Redesigning a minibinder against a Kocuria dehydrogenase

The target was a dehydrogenase from Kocuria, or possibly one domain of it.

Target sequence: MAFLRDYRAARRDEAELGLGVWRRAHDRFRRGLDRFHQILESLPDTSLAQSVVPTANALADLLPEVRAVCAAAQRTAPSRSYDIPASPGGYLNDVHRELSRAGNAMAQAAEALTMARFMRADDESAAHRLDAVVRRAEAVREHVERAGELLQRG

Starting binder sequence: SLRARMEEALKELGIYIVGDFDDYDALLEYVEGLGDPEKSEFMPPENARELLETVRAHPGDAEAAVRALRRALRRMIRRVREADAAEAA

Predicted starting complex, target first:
Amino acid sequence: MAFLRDYRAARRDEAELGLGVWRRAHDRFRRGLDRFHQILESLPDTSLAQSVVPTANALADLLPEVRAVCAAAQRTAPSRSYDIPASPGGYLNDVHRELSRAGNAMAQAAEALTMARFMRADDESAAHRLDAVVRRAEAVREHVERAGELLQRG
Amino acid sequence: SLRARMEEALKELGIYIVGDFDDYDALLEYVEGLGDPEKSEFMPPENARELLETVRAHPGDAEAAVRALRRALRRMIRRVREADAAEAA
Repeated sequence: MAFLRDYRAARRDEAELGLGVWRRAHDRFRRGLDRFHQILESLPDTSLAQSVVPTANALADLLPEVRAVCAAAQRTAPSRSYDIPASPGGYLNDVHRELSRAGNAMAQAAEALTMARFMRADDESAAHRLDAVVRRAEAVREHVERAGELLQRG
Repeated sequence: SLRARMEEALKELGIYIVGDFDDYDALLEYVEGLGDPEKSEFMPPENARELLETVRAHPGDAEAAVRALRRALRRMIRRVREADAAEAA
């Protein structure tokens, strides 16, 4: 039953991530990842789609890492609001900023993939746009890693 | 074809991407990137400037900025459609 599975997943998310900024940061990243997959599945050019699969897999592997950062942040400084909890030196603000930048890079990767939807297979621009998708995905990974590092040092 | 790509991209941005922002600084940073050719290659500079001005009109208020951005994106989509109609006539 899809409804009961969704209900239990939501209860697990609430227990681990809370109902504040850390839950929202996680859910924004997941929605961006879901959108990236939706665009990939809609690509008419199967050769281009196959070229993007390794990048899509790398992005999907980051979701558990984002969840781990958000869950650890929620345990450290529980949140129930839009405000980022106070912290020594503002390190939680820095963590949240890197998570936001990861989400921004994910959106930029989805945008680049959307534009590739209209490209011809033999177009030099197609190769250039695949590179843009790859670069945006590398930025996502870098921001997620930086968020985790900042949280560990705090 | 270029206009069709522009319309689809504006719909994606407005429907699926901008609506997910709930932090003003993150939204501002993203919209600033739309004007950076190293981060976005499809957005005309005048459109990127209009979106940036829209976000800056609602400082610190992501929900108001997102609503205003959606209205701006709908206007941009309408302009693209009107240009297509004028060329067909």

Every structure and effect on binding described here was predicted by computation, and none was measured.

The first design put glutamine in place of the binder's Lys39 and arginine in place of Ser40, and its predicted association with the target deteriorated. In the starting binder, loop residue Lys39 lay against target Gln108 and hydrogen-bonded through its backbone to Arg136, while Ser40 grazed target Glu111 and Arg136. The variant had no reliable bound pose, and neither mutation could be blamed individually.

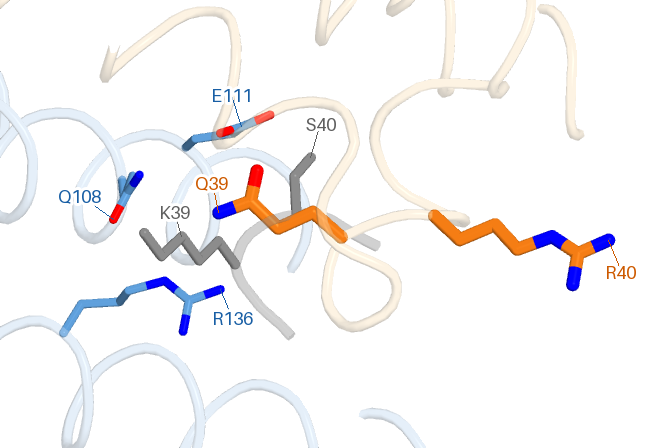
Gln39 and Arg40 overlaid on the earlier pose near target Gln108, Glu111 and Arg136, with old side chains gray, new ones orange and target residues blue. Only one of the repeated predictions is pictured each time, with dashes for its possible hydrogen bonds; the discussion ignores those that don't recur across predictions.

With tyrosine in place of Asp20 and tryptophan in place of Glu38, interaction was predicted to be disfavored. Asp20, in the first helix, had formed a salt bridge with target Arg31, and the backbone of loop residue Glu38 had bonded to target Arg136. No dependable pose emerged. Trading two acids for aromatic rings may have suited these arginines poorly.

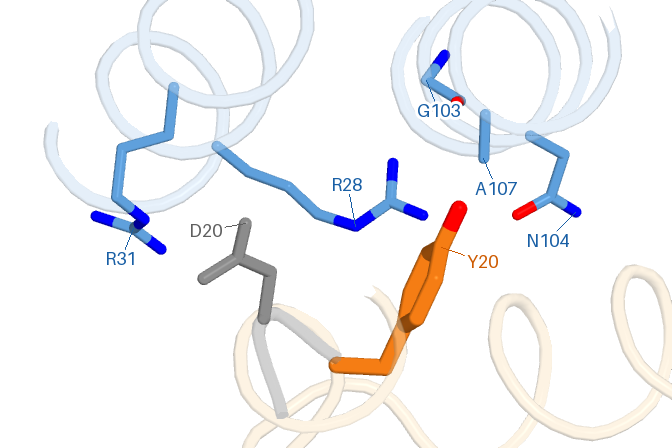
Tyrosine in place of Asp20, overlaid on the earlier pose near target Arg28, Arg31 and Asn104.

Predicted affinity for the design with glutamate in place of Ser40 went down. The serine had only brushed target Glu111 and Arg136, yet its replacement left the pose uncertain. Both designs with a longer, charged residue here had lost ground, suggesting that the loop had little room for one.

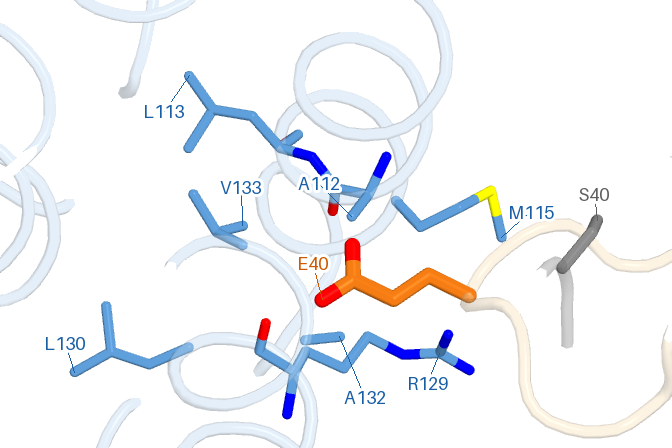
Glutamate in place of Ser40, overlaid on the earlier pose near target Ala112, Met115 and Arg129.

With arginine in place of Glu29 and isoleucine in place of Leu34, both in the second helix, modeled affinity moved downward. Glu29 had paired with target Arg101, whereas Leu34 scarcely reached target Glu111. The variant could not be placed with confidence. Setting one arginine opposite another was a plausible cause, although the isoleucine may have contributed.

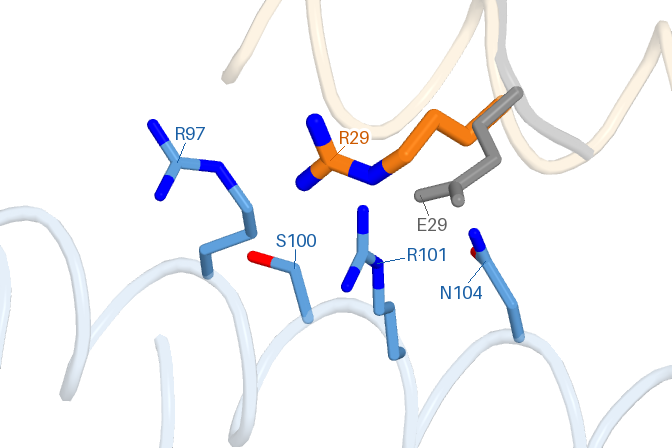
Arginine in place of Glu29, overlaid on the earlier pose near target Arg97, Arg101 and Asn104.

A design with methionine in place of Arg5 and phenylalanine in place of Ile17 was expected to come out behind the running best, still the starting binder. In the first helix, Arg5 had rested on target Met115 and Phe118, and Ile17 had lightly touched target Ala107. No convincing pose remained, perhaps because the ring crowded the interface or because methionine substituted poorly for arginine.

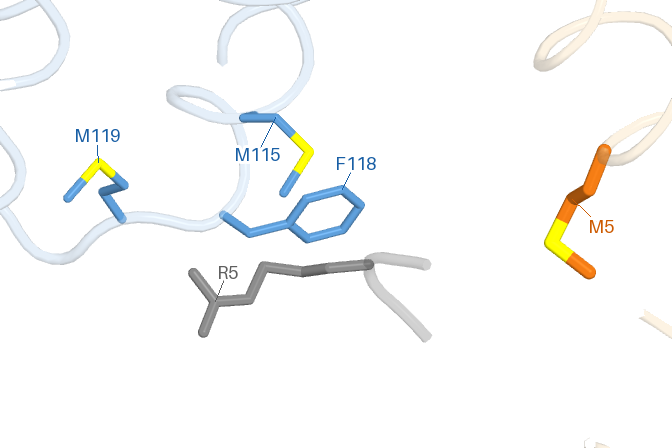
Methionine in place of Arg5, overlaid on the earlier pose near target Met115, Phe118 and Met119.

Modeling suggested that, with arginine in place of Tyr30, the binder lost affinity. The tyrosine had extended from the second helix across target Asn104, Ala107 and Gln108, and without it the pose became unreliable. A flexible, charged chain probably could not reproduce the fit of that ring.

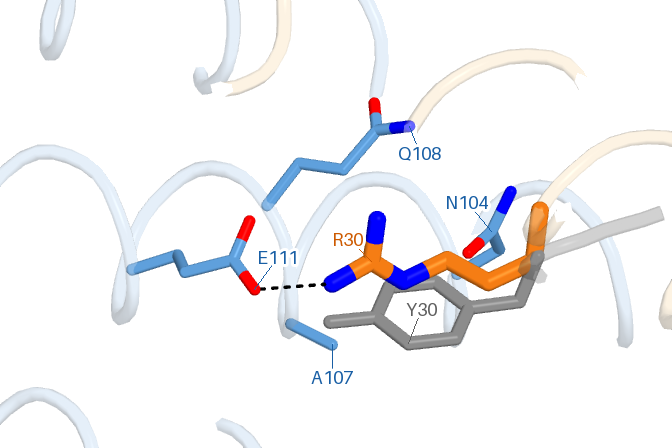
Arginine in place of Tyr30, with target Asn104, Ala107, Gln108 and Glu111.

With asparagine in place of Asp23, the predicted association seemed to hold. The loop aspartate had skimmed target His96 and Ser100. Asparagine settled against His96, and the binder's Tyr16 gained contact with target Ala107. The charge at position 23 appeared dispensable, but the mutation offered no clear advantage and was not kept.

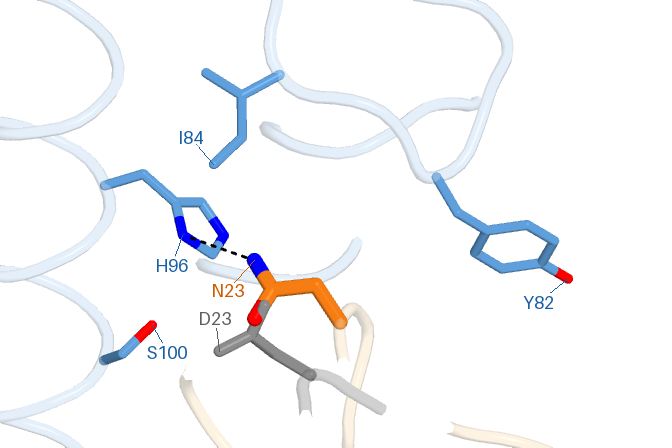
Asparagine in place of Asp23, with target Tyr82, His96 and Ser100.

With serine in place of Gly33, interaction was computed to be disfavored. This glycine in the second helix had just reached target Gln108, and the serine variant lacked a trustworthy pose. So faint a contact explained little, though even a small side chain may have obstructed the approach of the helices.

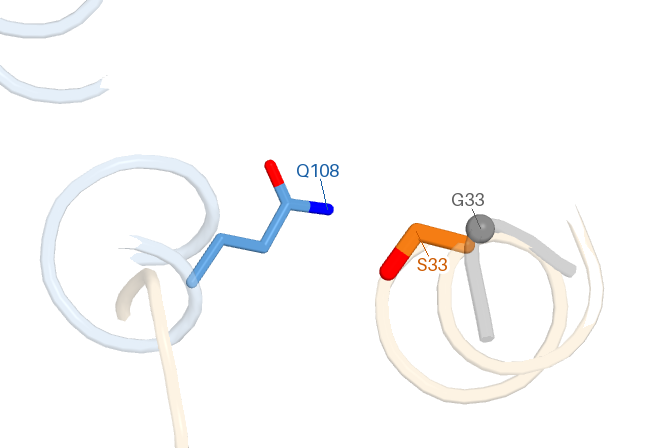
Serine in place of Gly33, overlaid on the earlier pose near target Gln108.

Predicted affinity with tryptophan in place of Asp22 stayed about the same. The loop's salt bridge to target Arg24 gave way to packing against that arginine. Elsewhere, the binder's Tyr16 met target Ala110 and its Asp20 met target Arg28. The new packing may have offset the lost charge pair, and the starting binder remained the running best.

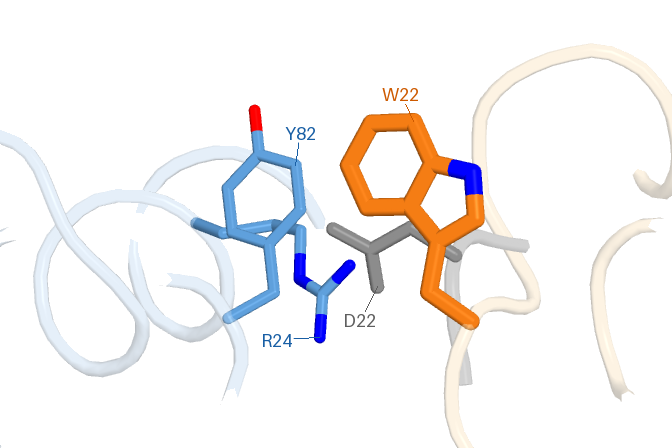
Tryptophan in place of Asp22, with target Arg24 and Tyr82.

With tryptophan in place of Tyr30, modeled affinity moved downward. No secure pose replaced the one in which tyrosine covered target Asn104, Ala107 and Gln108. Since arginine had also fared worse, the site seemed to favor tyrosine's particular size and shape, and aromatic character alone was insufficient.

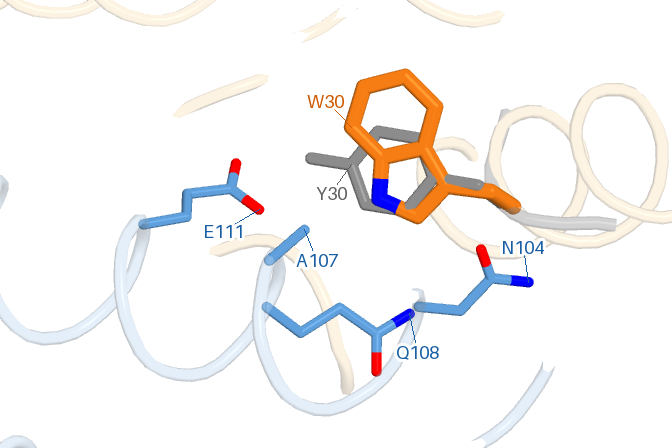
Tryptophan in place of Tyr30, overlaid on the earlier pose near target Asn104, Ala107, Gln108 and Glu111.

A design with phenylalanine in place of Glu8 and proline in place of Asp23 was expected to fall behind the running best. Glu8, in the first helix, had leaned on target Phe118, while Asp23 lay at the fringe by target His96 and Ser100. The variant's placement was uncertain. Proline may have distorted the loop, but its effect could not be separated from the phenylalanine's.

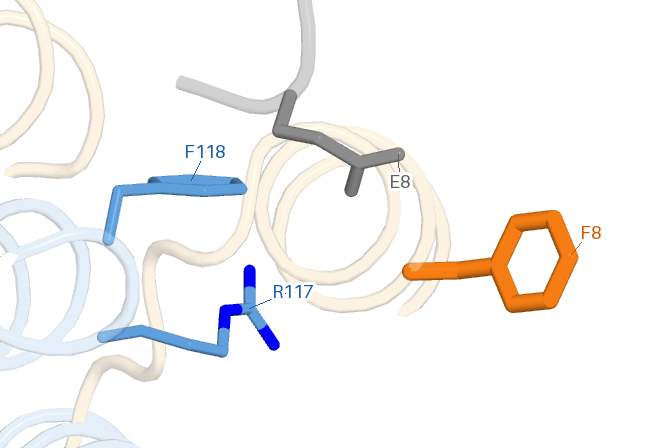
Phenylalanine in place of Glu8, overlaid on the earlier pose near target Arg117 and Phe118.

Modeling suggested that, with arginine in place of Lys11 and glycine in place of Ala64, the binder gained affinity. These positions, in the first and fourth helices, made no consistent contact with the target before or after, so contacts did not explain the gain. Both mutations were carried forward in the new running best.

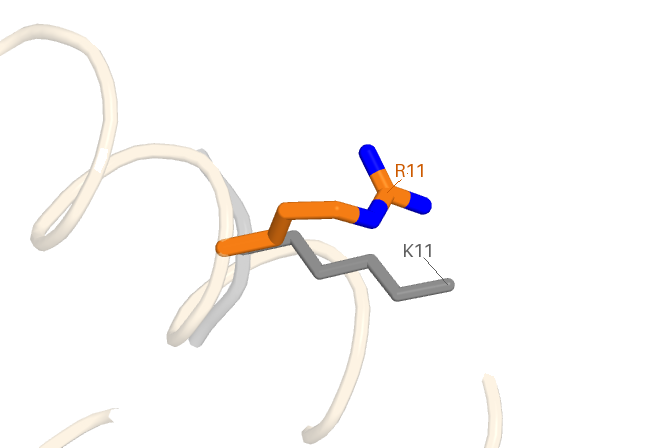
Arginine in place of Lys11, with no target residue near enough to be drawn.

With histidine in place of Leu10, the predicted association improved greatly. Leucine had made no lasting contact, whereas histidine packed against target Glu111 and Met115. Its ring, both flat and polar, plausibly suited an acid next to a hydrophobic side chain. The first helix also seemed to resettle, bringing Leu2, Met6 and Ala9 onto target Phe118. Meanwhile Glu8 lost a salt bridge with target Arg117, and Tyr16 lost its packing and backbone hydrogen bond with target Arg35. This design became the running best.

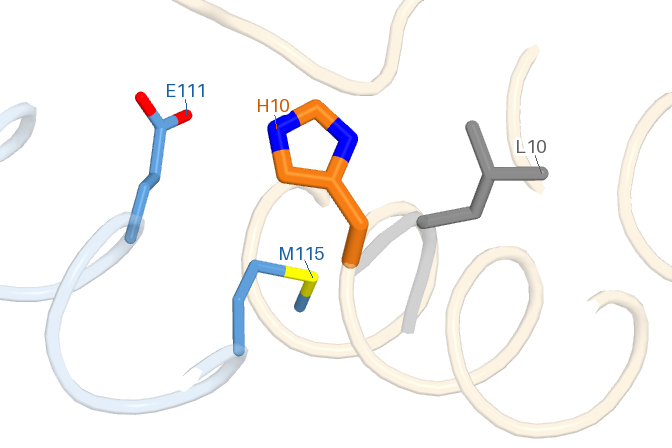
Histidine in place of Leu10 beside target Glu111 and Met115, with the old binder overlaid on the new pose.

With lysine in place of Asp23 and tryptophan in place of Tyr30, interaction was predicted to be strongly disfavored. Asp23 was still peripheral, but Tyr30 by then packed against target Ala107 and Glu111 and hydrogen-bonded to the latter. No credible pose was found. Tryptophan lacks tyrosine's hydroxyl and had already been unfavorable alone, making it the likelier cause, though lysine may have added to the loss.

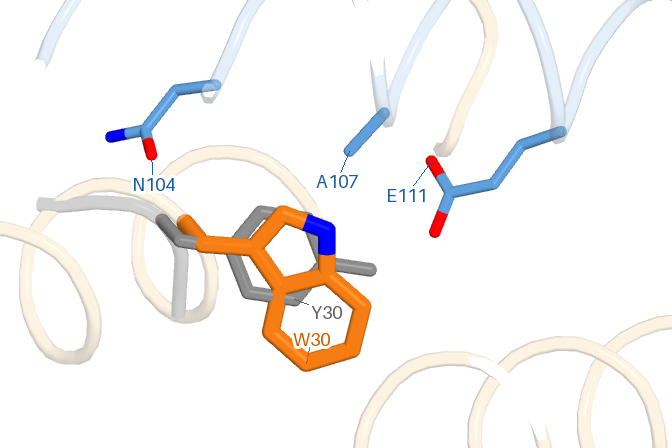
Tryptophan in place of Tyr30, overlaid on the earlier pose near target Asn104, Ala107 and Glu111.

Predicted affinity with isoleucine in place of Leu2 was essentially unchanged. Leucine had touched target Phe118 from the start of the first helix, while isoleucine made no persistent contact. That contact apparently mattered little, and the running best kept its leucine.

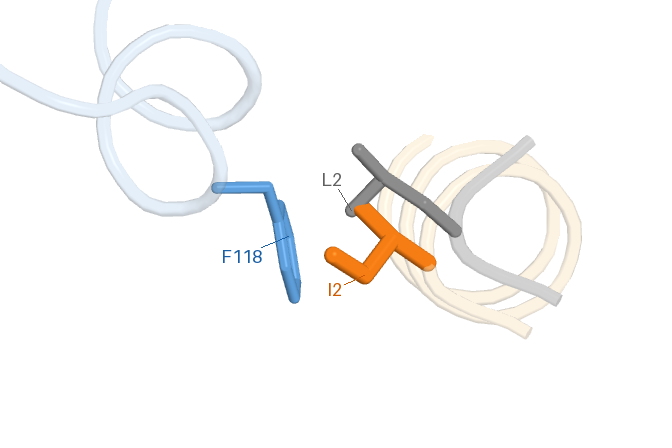
Isoleucine in place of Leu2, with target Phe118.

With leucine in place of Gly14 and aspartate in place of Tyr16, modeled affinity moved upward. Glycine had made no regular contact, but leucine reached target Glu111. Tyr16 had only grazed target Arg35, whereas aspartate formed a salt bridge and a backbone hydrogen bond with it. In addition, His10 gained a hydrogen bond to target Glu111, Ile17 packed against Arg35, and Tyr30 against Asn104. The binder's Leu13 lost packing with target Ala110, as did Ile17 and Tyr30 with Glu111. Added bulk and complementary charge could each have helped, and both mutations entered the running best.

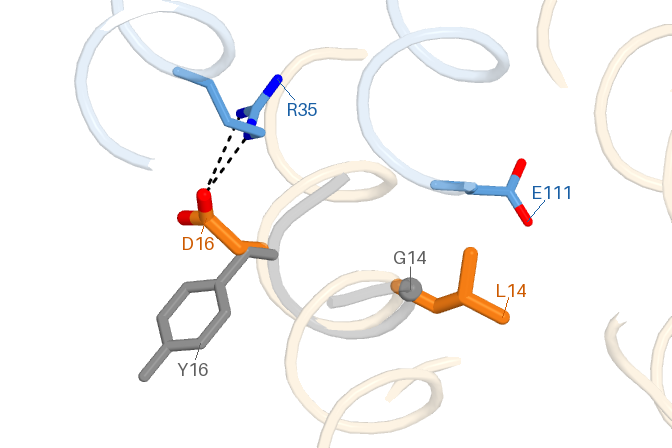
Leucine in place of Gly14 and aspartate in place of Tyr16, with target Arg35 and Glu111.

A design with asparagine in place of Asp23 and lysine in place of Glu38 was expected to come out level with the running best. Asparagine again turned a glancing contact into packing against target His96, and lysine, like the glutamate before it, hardly touched target Arg136. Both loop positions seemed too peripheral for these mutations to matter, and neither was kept.

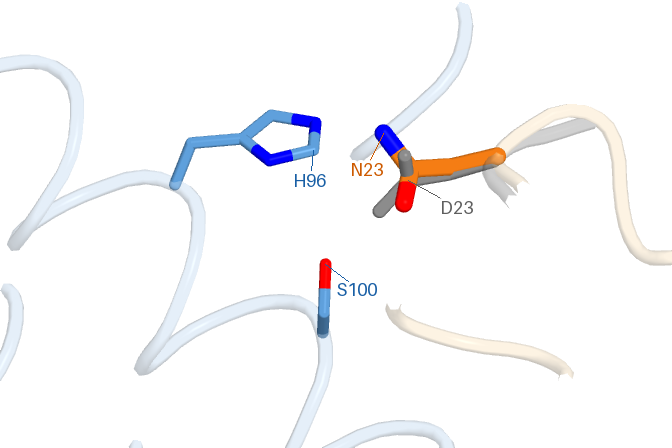
Asparagine in place of Asp23, with target His96 and Ser100.

The best design overall therefore carried His10, Arg11, Leu14, Asp16 and Gly64. It had a confidently modeled interface and was predicted to bind far better than the starting binder.

Final binder sequence: SLRARMEEAHRELLIDIVGDFDDYDALLEYVEGLGDPEKSEFMPPENARELLETVRAHPGDAEGAVRALRRALRRMIRRVREADAAEAA

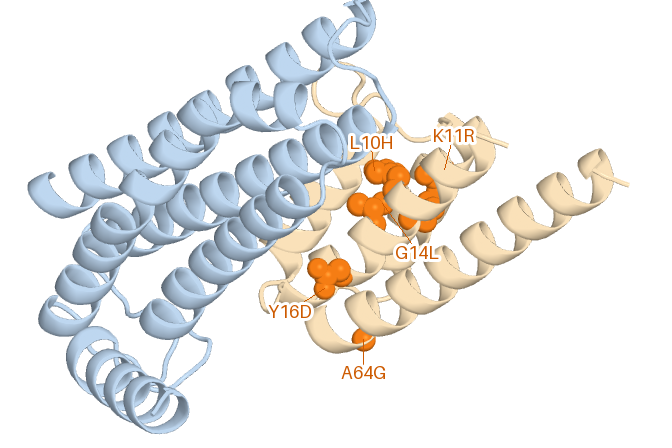
The final complex, with the target pale blue, the binder pale orange and the side chains that differ from the start as orange spheres.

For this target, the predictions favored a first helix that laid nonpolar side chains, notably Met6 and Ala9, on the patch formed by target Met115 and Phe118. They favored histidine at binder position 10, the clearest gain from a single mutation, and tyrosine at 30, both hydrogen-bonded to target Glu111. Leu13, Leu14 and Ile17 supplied packing nearby, although Leu14 was introduced only together with Asp16. The binder's Phe21 lay against target Arg28 and Asn104, and its Phe42 against Glu111, Ala112, Met115 and Arg129, but neither was varied.

Around this core, the predictions favored acids facing the target's arginines: Asp16 with Arg35, Asp20 with Arg31 and Arg35, Glu29 with Arg101, and Glu41 with Arg129. Asp22 paired with target Arg24, although tryptophan served about as well, and positions 2 and 23 tolerated conservative mutations. The predictions argued against arginine or tryptophan at 30, serine at 33 and glutamate at 40. Less certainly, because those mutations came in pairs, they also discouraged removing the acids at 20 and 29.